# Reading a minibinder's interface, mutation by mutation

The target is a cupin type-2 domain-containing protein from a Bacillota bacterium.

Target sequence: MSVKHINEMKEVVYNSNGAQAVHKKSMIGPWNGWEDYVMRFFEIEPGGYTPKHQHPWPQYMFVMEGDGLIDWGEQEEKLQFGHSIVVPDNALHQIKNVGDRPLRFICVVPPRGDL

Starting binder: GEEELKKRAKELRKEYKEFKKEYKKLKERFKNSKGRAKKEMEQLSSFVILGAMGLDVLAQADVDFKEYKANNVALLLKESREIIKEVKKLQ

This is the structural model for those sequences.
């Protein structure tokens, strides 16, 4: 059993390979008893974005702060506090911060999806 | 320890380079493909991106759970080789 603040966690930074200004912390996963999933905290700086890609695992998200878009390829949807997102297996997606504040969200994937 | 993880990261980067080489050949060969072959090639193209992202993480000095993340890169590259085998059958 533990309580750990995100400030105690080391971040991964993505600034290439189709990503810009994306910060990630892997908070909960197999290493602390959640065998089947990893809970990640993401922060995307204004103007930043993830790659536009797909993968054979789902991801589940909840938006905590900021103004974003999720681009499904043929359509886009606005993201803001309170939105939950299901990205099914192999669904093309890209997340963009289109606001002037950090876009912050929780993202849950199976362990193999936490690269 | 730390030296073993650096060695493993170098090996994974070498493996990724071979995957990317193979992907580039298949991309040209299957550029006008449809159906199953097109879907498999789209997955390989995303794995090129994901593999590069995973390797960039392993190159960062101060990252939690590097061994776990290296395992994930290894799994991605294994799956990429399997997809390549399947694509080659679809000619």
């Amino acid at each position: 059993m533990s309580v750990k603040h995100i400030n105690e966690m080391k971040e991964v930074v993505y600034n290439s390979n189709g990503a810009q200004a994306v910060h990630k912390k892997s908070m909960i996963g197999p290493w602390n008893g959640w065998e089947d999933y990893v809970m990640r905290f993401f922060e995307i700086e204004p103007g930043g974005y993830t790659p536009k890609h797909q993968h054979p695992w789902p991801q589940y998200m909840f938006v905590m702060e900021g103004d974003g878009l999720i681009d499904w390829g043929e359509q886009e949807e606005k993201l803001q506090f309170g939105h939950s997102i299901v990205v099914p297996d192999n669904a093309l997606h890209q997340i963009k911060n289109v606001g002037d504040r950090p876009l912050r969200f929780i993202c849950v994937v199976p362990p193999r999806g936490d690269l | 320890g730390e030296e073993e993880l650096k060695k493993r990261a170098k090996e994974l980067r070498k493996e990724y380079k071979e995957f990317k080489k193979e992907y580039k050949k298949l991309k040209e060969r299957f550029k006008n493909s449809k159906g199953r072959a097109k879907k498999e090639m789209e997955q390989l193209s995303s794995f090129v991106i994901l593999g590069a992202m995973g390797l960039d993480v392993l190159a960062q000095a101060d990252v939690d759970f590097k061994e776990y993340k290296a395992n994930n890169v290894a799994l991605l590259l294994k799956e990429s080789r399997e997809i390549i085998k399947e694509v080659k059958k679809l000619q």

Every structure and outcome here comes from computer prediction, with nothing measured in a lab.

## Step 1: Phe47Tyr

Q: The binder's Phe47, in helix 2, rests against the target's Pro56. What does Phe47Tyr do?

A: It is predicted to be neutral, so the starting binder remains the working design. Tyrosine keeps the proline contact and hydrogen bonds to target Arg112, a bond that may only repay the water it displaces.

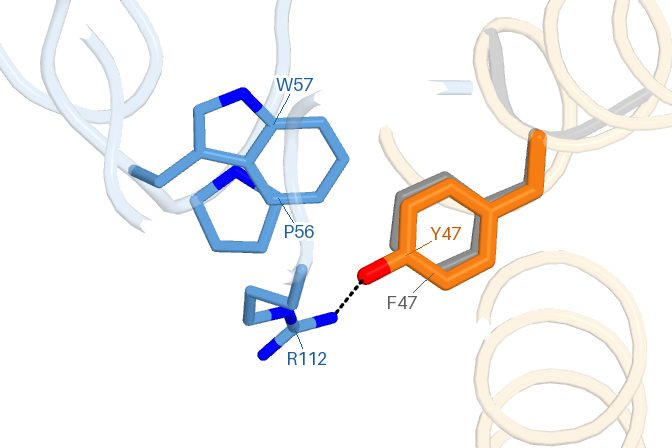
Phe47Tyr near target Pro56, Trp57 and Arg112, with the old side chain gray, the new one orange and target residues blue. Here and below, any dashes link polar atoms that lie close in one sampled model; the text counts only contacts that most of the models share.

## Step 2: Asp62Ser

Q: Asp62, in a binder loop, lies against target Lys10 and forms a salt bridge with it. How does Asp62Ser fare?

A: The modelled interaction gets weaker, and Asp62 stays. Serine hardly reaches Lys10. Helix 3 gains contacts with target Asp114 and Leu115, but hydrogen bonds to target Ser16 and Val13 vanish. Leaning on Lys10 may help position the binder.

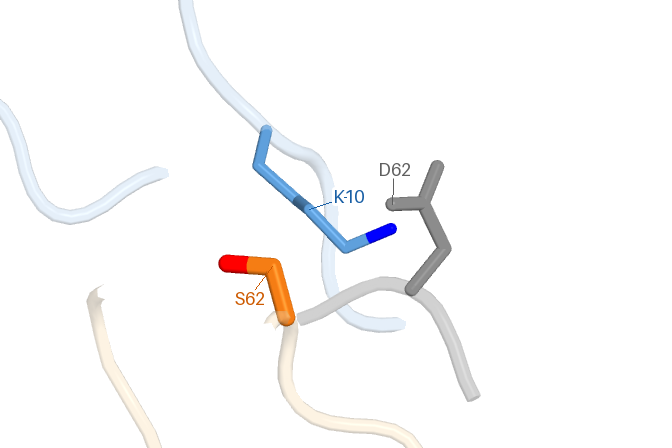
Asp62Ser beside target Lys10, with the old binder laid onto the new pose.

## Step 3: Gly54Lys

Q: Gly54, in the binder's helix 2, just grazes target Leu115. What follows from Gly54Lys?

A: Predicted affinity decreases sharply, and the mutation is dropped. The binder has no reliable placement, so its contacts cannot be read. Glycine probably lets the helix approach closely, leaving no room for a long, charged side chain.

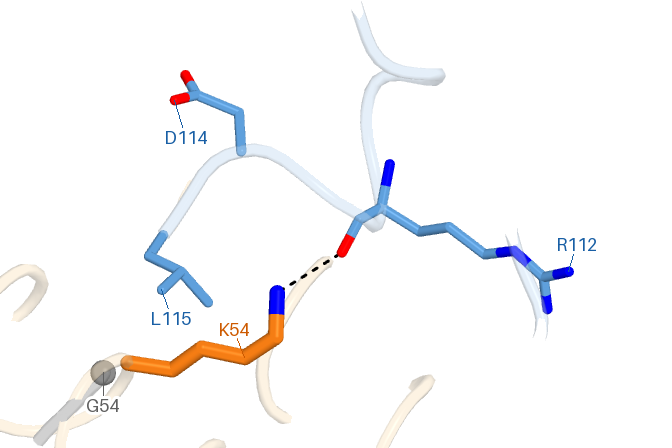
Gly54Lys with target Arg112, Asp114 and Leu115.

## Step 4: Ala52Gly

Q: The binder's Ala52, also in helix 2, touches target Asn17. What happens with Ala52Gly?

A: The modelled interaction gets stronger, and Gly52 enters the working design. Its backbone hydrogen bonds to Asn17, and binder Met53 now touches that residue too. Removing the methyl group seems to let the target's loop settle closer.

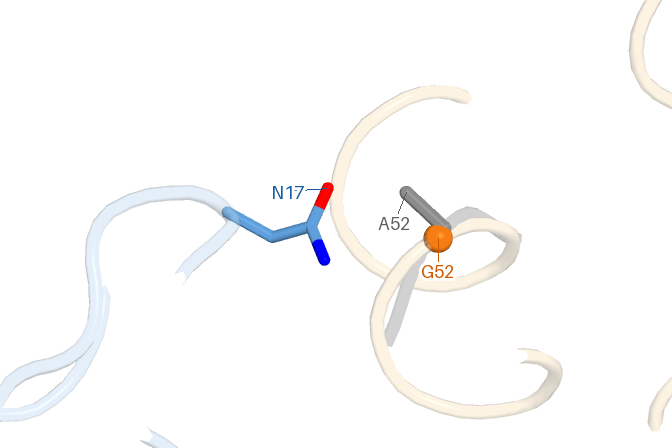
Ala52Gly beside target Asn17.

## Step 5: Asp64Val

Q: Asp64, in the binder's helix 3, contacts target Lys10 and hydrogen bonds to its backbone. What is the effect of Asp64Val?

A: It is predicted to be deleterious and is discarded. Valine finds no lasting partner, and binder Asp62 loses its salt bridge to Lys10, despite new contacts with target Asp114 and Leu115. A nonpolar side chain may be ill suited to this polar edge.

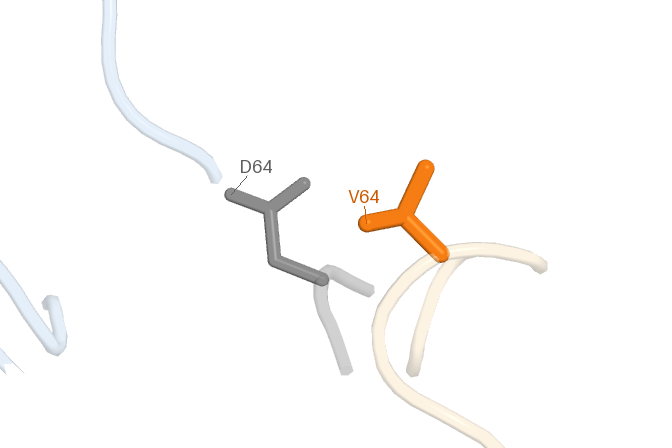
Asp64Val, with the old binder laid onto the new pose and no target residue close enough to draw.

## Step 6: Ser46Asn

Q: Ser46, in the binder's helix 2, sits against target Gln54 and hydrogen bonds to its backbone. How does Ser46Asn compare?

A: Predicted affinity decreases, so serine stays. Asparagine makes the same contacts, which leaves the loss unexplained, though a larger group might fit less comfortably so near the target's backbone.

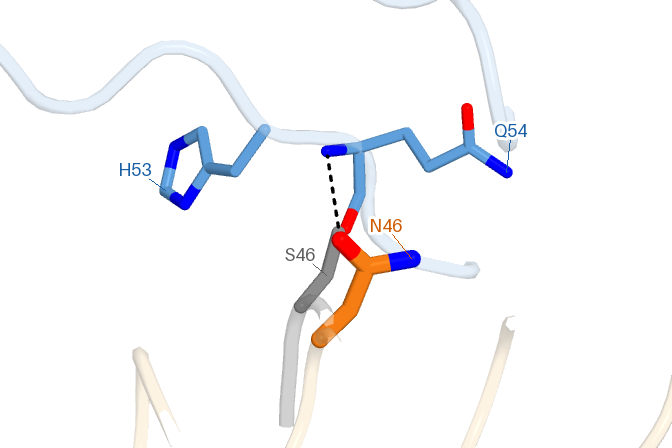
Ser46Asn with target His53 and Gln54.

## Step 7: Phe65Trp

Q: The binder's Phe65, in helix 3, leans on target Trp31. What comes of Phe65Trp?

A: The mutation is predicted to be tolerated but brings no gain, and it is not kept. Tryptophan still meets Trp31, while binder Tyr68 slips off target Asp114. Extra aromatic surface apparently adds little here.

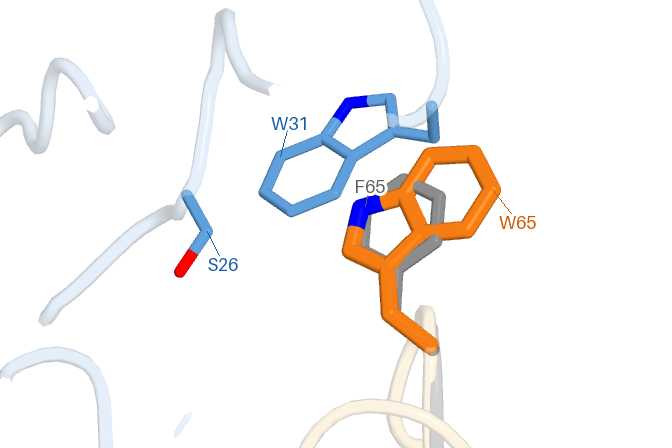
Phe65Trp with target Ser26 and Trp31.

## Step 8: Leu50Glu and Met53Ser

Q: In the binder's helix 2, Leu50 nestles among target His53, Trp57 and Leu115, while Met53 covers target Tyr14, Asn17 and Pro51. What do Leu50Glu and Met53Ser do together?

A: The modelled interaction gets far weaker, and both are rejected. The binder no longer docks in any dependable way. Putting a charge and a short polar group against these largely nonpolar surfaces probably ruins the packing, though the blame cannot be divided.

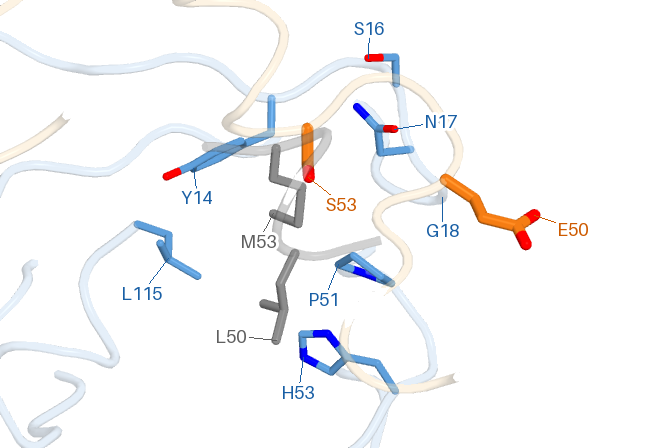
Leu50Glu and Met53Ser, laid onto the earlier design's pose, near target Tyr14, Pro51, His53 and Leu115.

## Step 9: Gln43Asn

Q: Gln43, in the binder's helix 2, only brushes target Gln54, Pro56 and Asn90. Does Gln43Asn matter?

A: Predicted affinity holds about level, and Gln43 remains. Asparagine hydrogen bonds to Gln54, but at the rim of the interface water can probably serve as well.

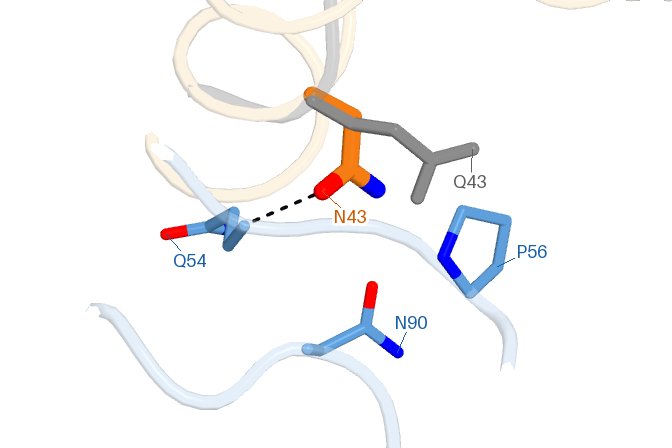
Gln43Asn with target Gln54, Pro56 and Asn90.

## Step 10: Asn72Tyr

Q: The binder's Asn72, in helix 3, hydrogen bonds to the backbone of target Pro111 and Asp114 and touches target Arg112. How does Asn72Tyr fare?

A: It is predicted to be neutral and is set aside. The ring lies against those same residues without the hydrogen bonds, while binder Tyr68 trades target Pro111 and Asp114 for Pro30. New packing seems to offset what is lost.

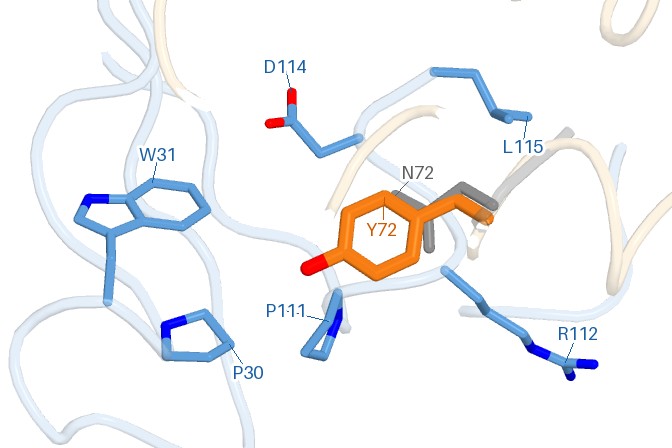
Asn72Tyr with target Pro30, Pro111, Arg112 and Asp114.

## Step 11: Gly52Ser and Phe65Ala

Q: Binder Gly52 bonds through its backbone to target Asn17, and binder Phe65 rests on target Trp31. What results from Gly52Ser with Phe65Ala?

A: The pair is predicted to be damaging, and neither is kept. Serine still bonds to Asn17 and alanine still touches Trp31. Crowding at position 52 or thinner coverage of Trp31 could be responsible.

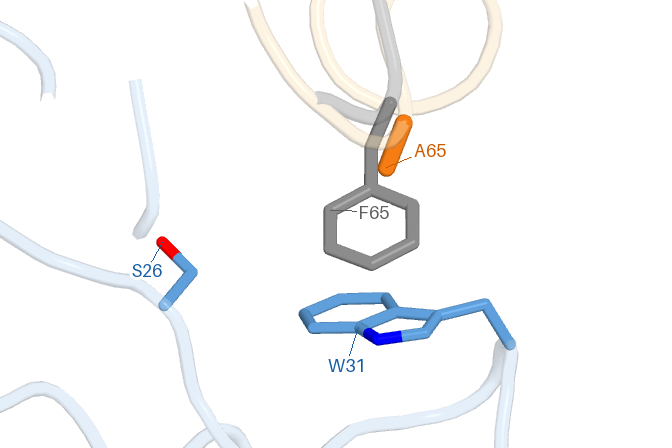
Phe65Ala with target Ser26 and Trp31.

## Step 12: Gln43Trp

Q: Binder Gln43 skims target Gln54, Pro56 and Asn90. What about Gln43Trp?

A: The modelled interaction gets weaker, so glutamine stays. Tryptophan presses against Gln54 and Asn90 and hydrogen bonds to the latter. These added contacts do not explain the decline, although a bulky ring may suit this polar rim poorly.

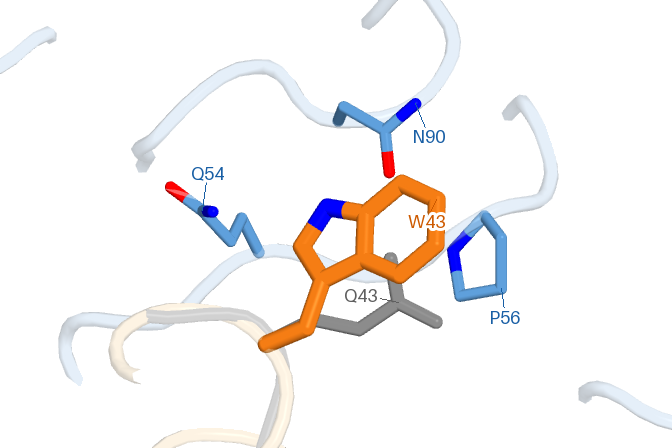
Gln43Trp with target Gln54, Pro56 and Asn90.

## Step 13: Leu50Ala and Leu76Met

Q: Binder Leu50 fits against target His53, Trp57 and Leu115, and binder Leu76, in helix 3, lightly touches the latter two. What do Leu50Ala and Leu76Met bring?

A: Predicted affinity decreases steeply, and both are dropped. Each new residue only grazes Leu115, and helix 3 loses packing on target Arg112 and Asp114. The space vacated by Leu50 is the likelier cause, consistent with step 8, though neither step changes it alone.

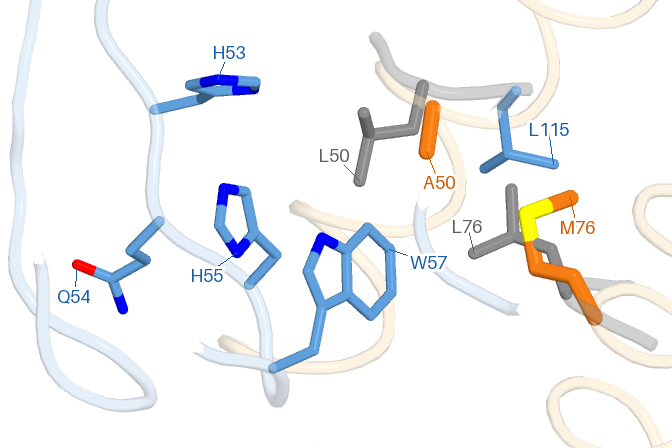
Leu50Ala and Leu76Met near target His53, Trp57 and Leu115.

## Step 14: Gln60Glu

Q: Gln60, in the binder's helix 2, hydrogen bonds to the backbone of target Val13. What does Gln60Glu change?

A: The modelled interaction is about as strong as before, and Gln60 is retained. Glutamate holds no steady contact, while binder Ile49 picks up target Asn17. The bond to Val13 appears dispensable.

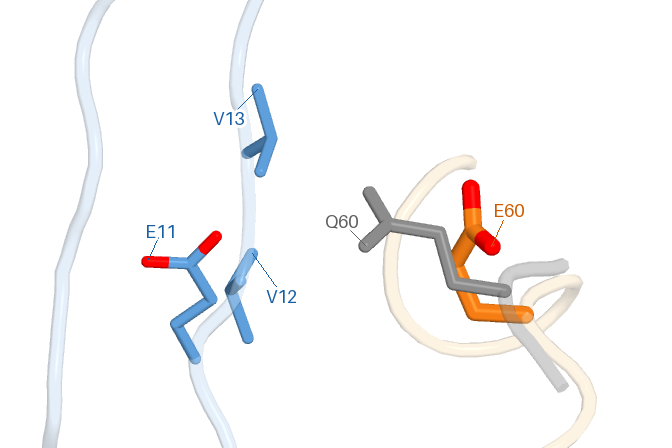
Gln60Glu with target Glu11, Val12 and Val13.

## Step 15: Phe47Asp and Phe65Arg

Q: Binder Phe47 lies on target Pro56, and binder Phe65 on target Trp31. How do Phe47Asp and Phe65Arg fare together?

A: The pair is predicted to be beneficial, and both join the working design. Aspartate has no stable partner, while arginine keeps the Trp31 contact and hydrogen bonds to the backbone of target Ser26. Binder Asp64 loses its bond to target Lys10. Arginine's flat, charged tip can suit an aromatic ring, but neither mutation can be credited alone.

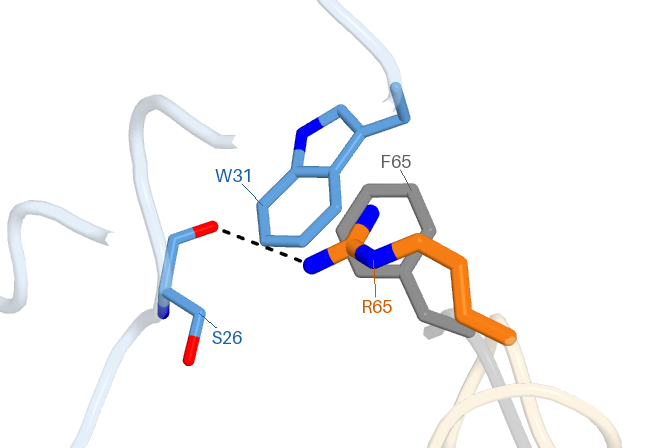
Phe65Arg with target Ser26 and Trp31.

## Step 16: Val57Ala

Q: The binder's Val57, in helix 2, meets target Val12 and Tyr14. What happens with Val57Ala?

A: Predicted affinity increases, and Ala57 is carried forward. Alanine keeps both partners, binder Gln60 reaches Val12, and binder Lys69 bonds to the backbone of target Asp114. The smaller side chain may let the binder sit closer, even though Asp62's salt bridge to target Lys10 is lost.

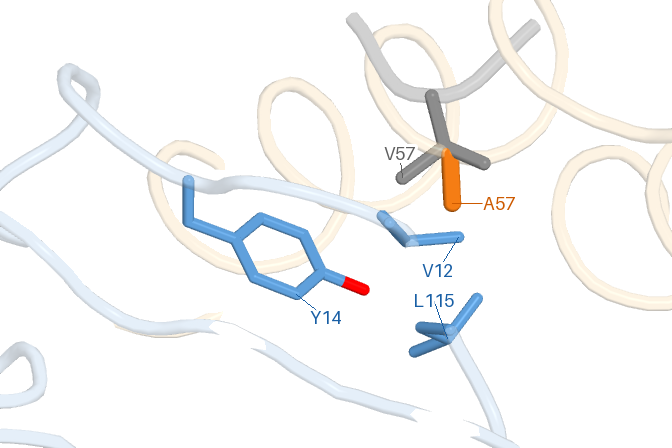
Val57Ala with target Val12, Tyr14 and Leu115.

## Step 17: Lys69Leu

Q: Lys69, in the binder's helix 3, forms a salt bridge and a hydrogen bond with target Asp114 but lies near the like-charged target Lys24. What does Lys69Leu do?

A: It is predicted to be neutral, and lysine stays. Leucine scarcely touches Asp114, which binder Tyr68 now rests against. Lost attraction and relieved repulsion may roughly cancel.

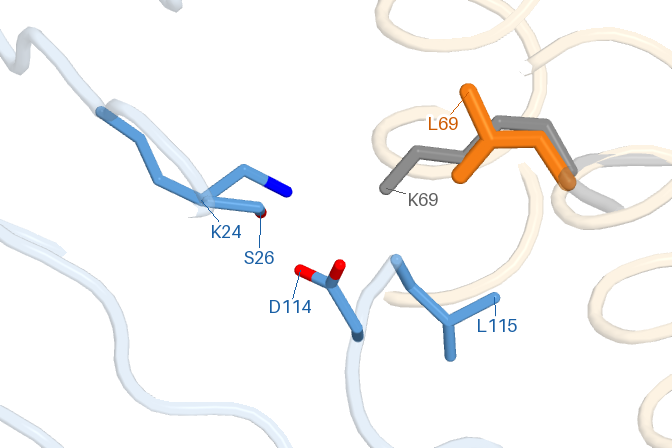
Lys69Leu with target Lys24, Ser26 and Asp114.

## Step 18: Tyr16Leu

Q: Tyr16, in the binder's helix 1, makes glancing contact with target Asn17. How does Tyr16Leu compare?

A: Predicted affinity is essentially unchanged, and tyrosine remains. Leucine has no persistent target contact, suggesting this position contributes little to the interface.

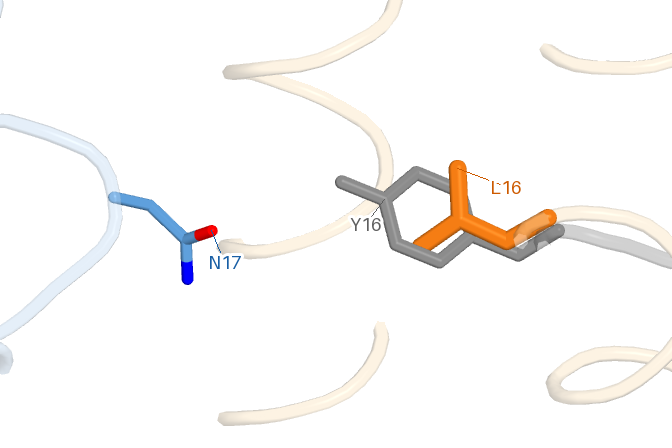
Tyr16Leu beside target Asn17.

## Step 19: Asp62Pro and Glu79Asp

Q: Binder Asp62 touches target Lys10, and binder Glu79, in helix 3, forms a salt bridge with target Arg112. What follows from Asp62Pro with Glu79Asp?

A: The pair is predicted to be tolerated, without gain, and is not adopted. The shorter aspartate misses Arg112, as does binder Asn72. Proline still touches Lys10, hinting, alongside steps 2 and 16, that contact matters more than charge at position 62.

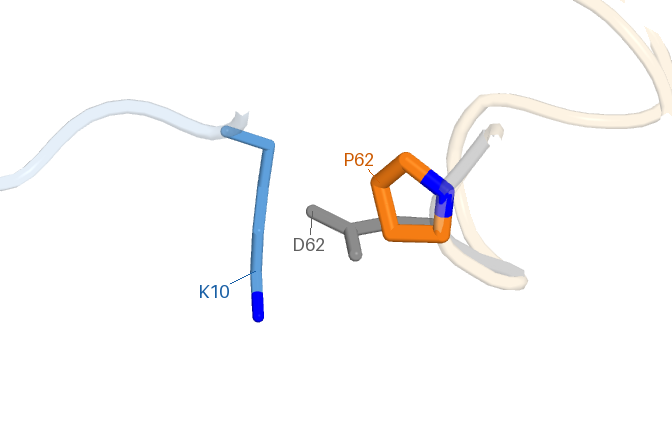
Asp62Pro beside target Lys10.

## What the predictions favor

The best design carries Phe47Asp, Ala52Gly, Val57Ala and Phe65Arg. Its modelled interface is confident, and its predicted interaction is far stronger than the starting binder's.

Final binder: GEEELKKRAKELRKEYKEFKKEYKKLKERFKNSKGRAKKEMEQLSSDVILGGMGLDALAQADVDRKEYKANNVALLLKESREIIKEVKKLQ

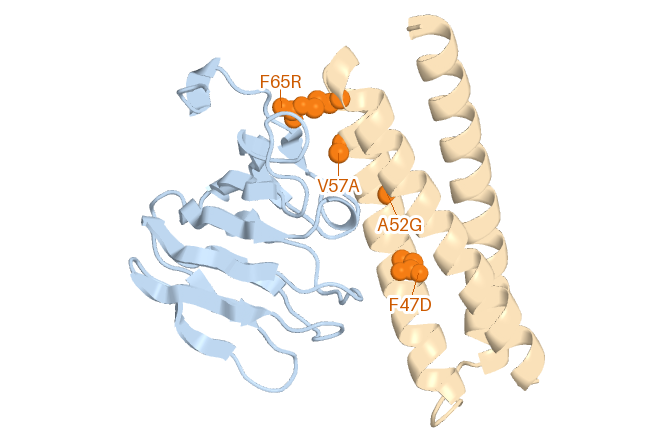
The final complex, with the target pale blue, the binder pale orange and side chains that differ from the start as orange spheres.

The predictions favor a close-fitting helix 2. Sizeable nonpolar side chains, Leu50 and Met53, cover the target's Trp57, Leu115, Tyr14 and Pro51. Small ones suit the surrounding binder positions: serine at 46, glycine at 52 and 54, and alanine at 57. Binder Asp56 bonds to target Ser16 and Asn17, though it is never varied.

On helix 3, the models favor a large side chain at 65 against target Trp31, with arginine doing best when paired with Asp47. Binder Tyr68 and Asn72 meet the target around Pro111, and the salt bridges from Lys69 and Glu79 appear expendable.

The changes to avoid, by these predictions, are lysine at binder position 54, shrinking or charging the Leu50 and Met53 pair, added bulk at 43 or 46, serine at 62 and valine at 64. Extra hydrogen bonds at the rim bring no predicted gain on their own.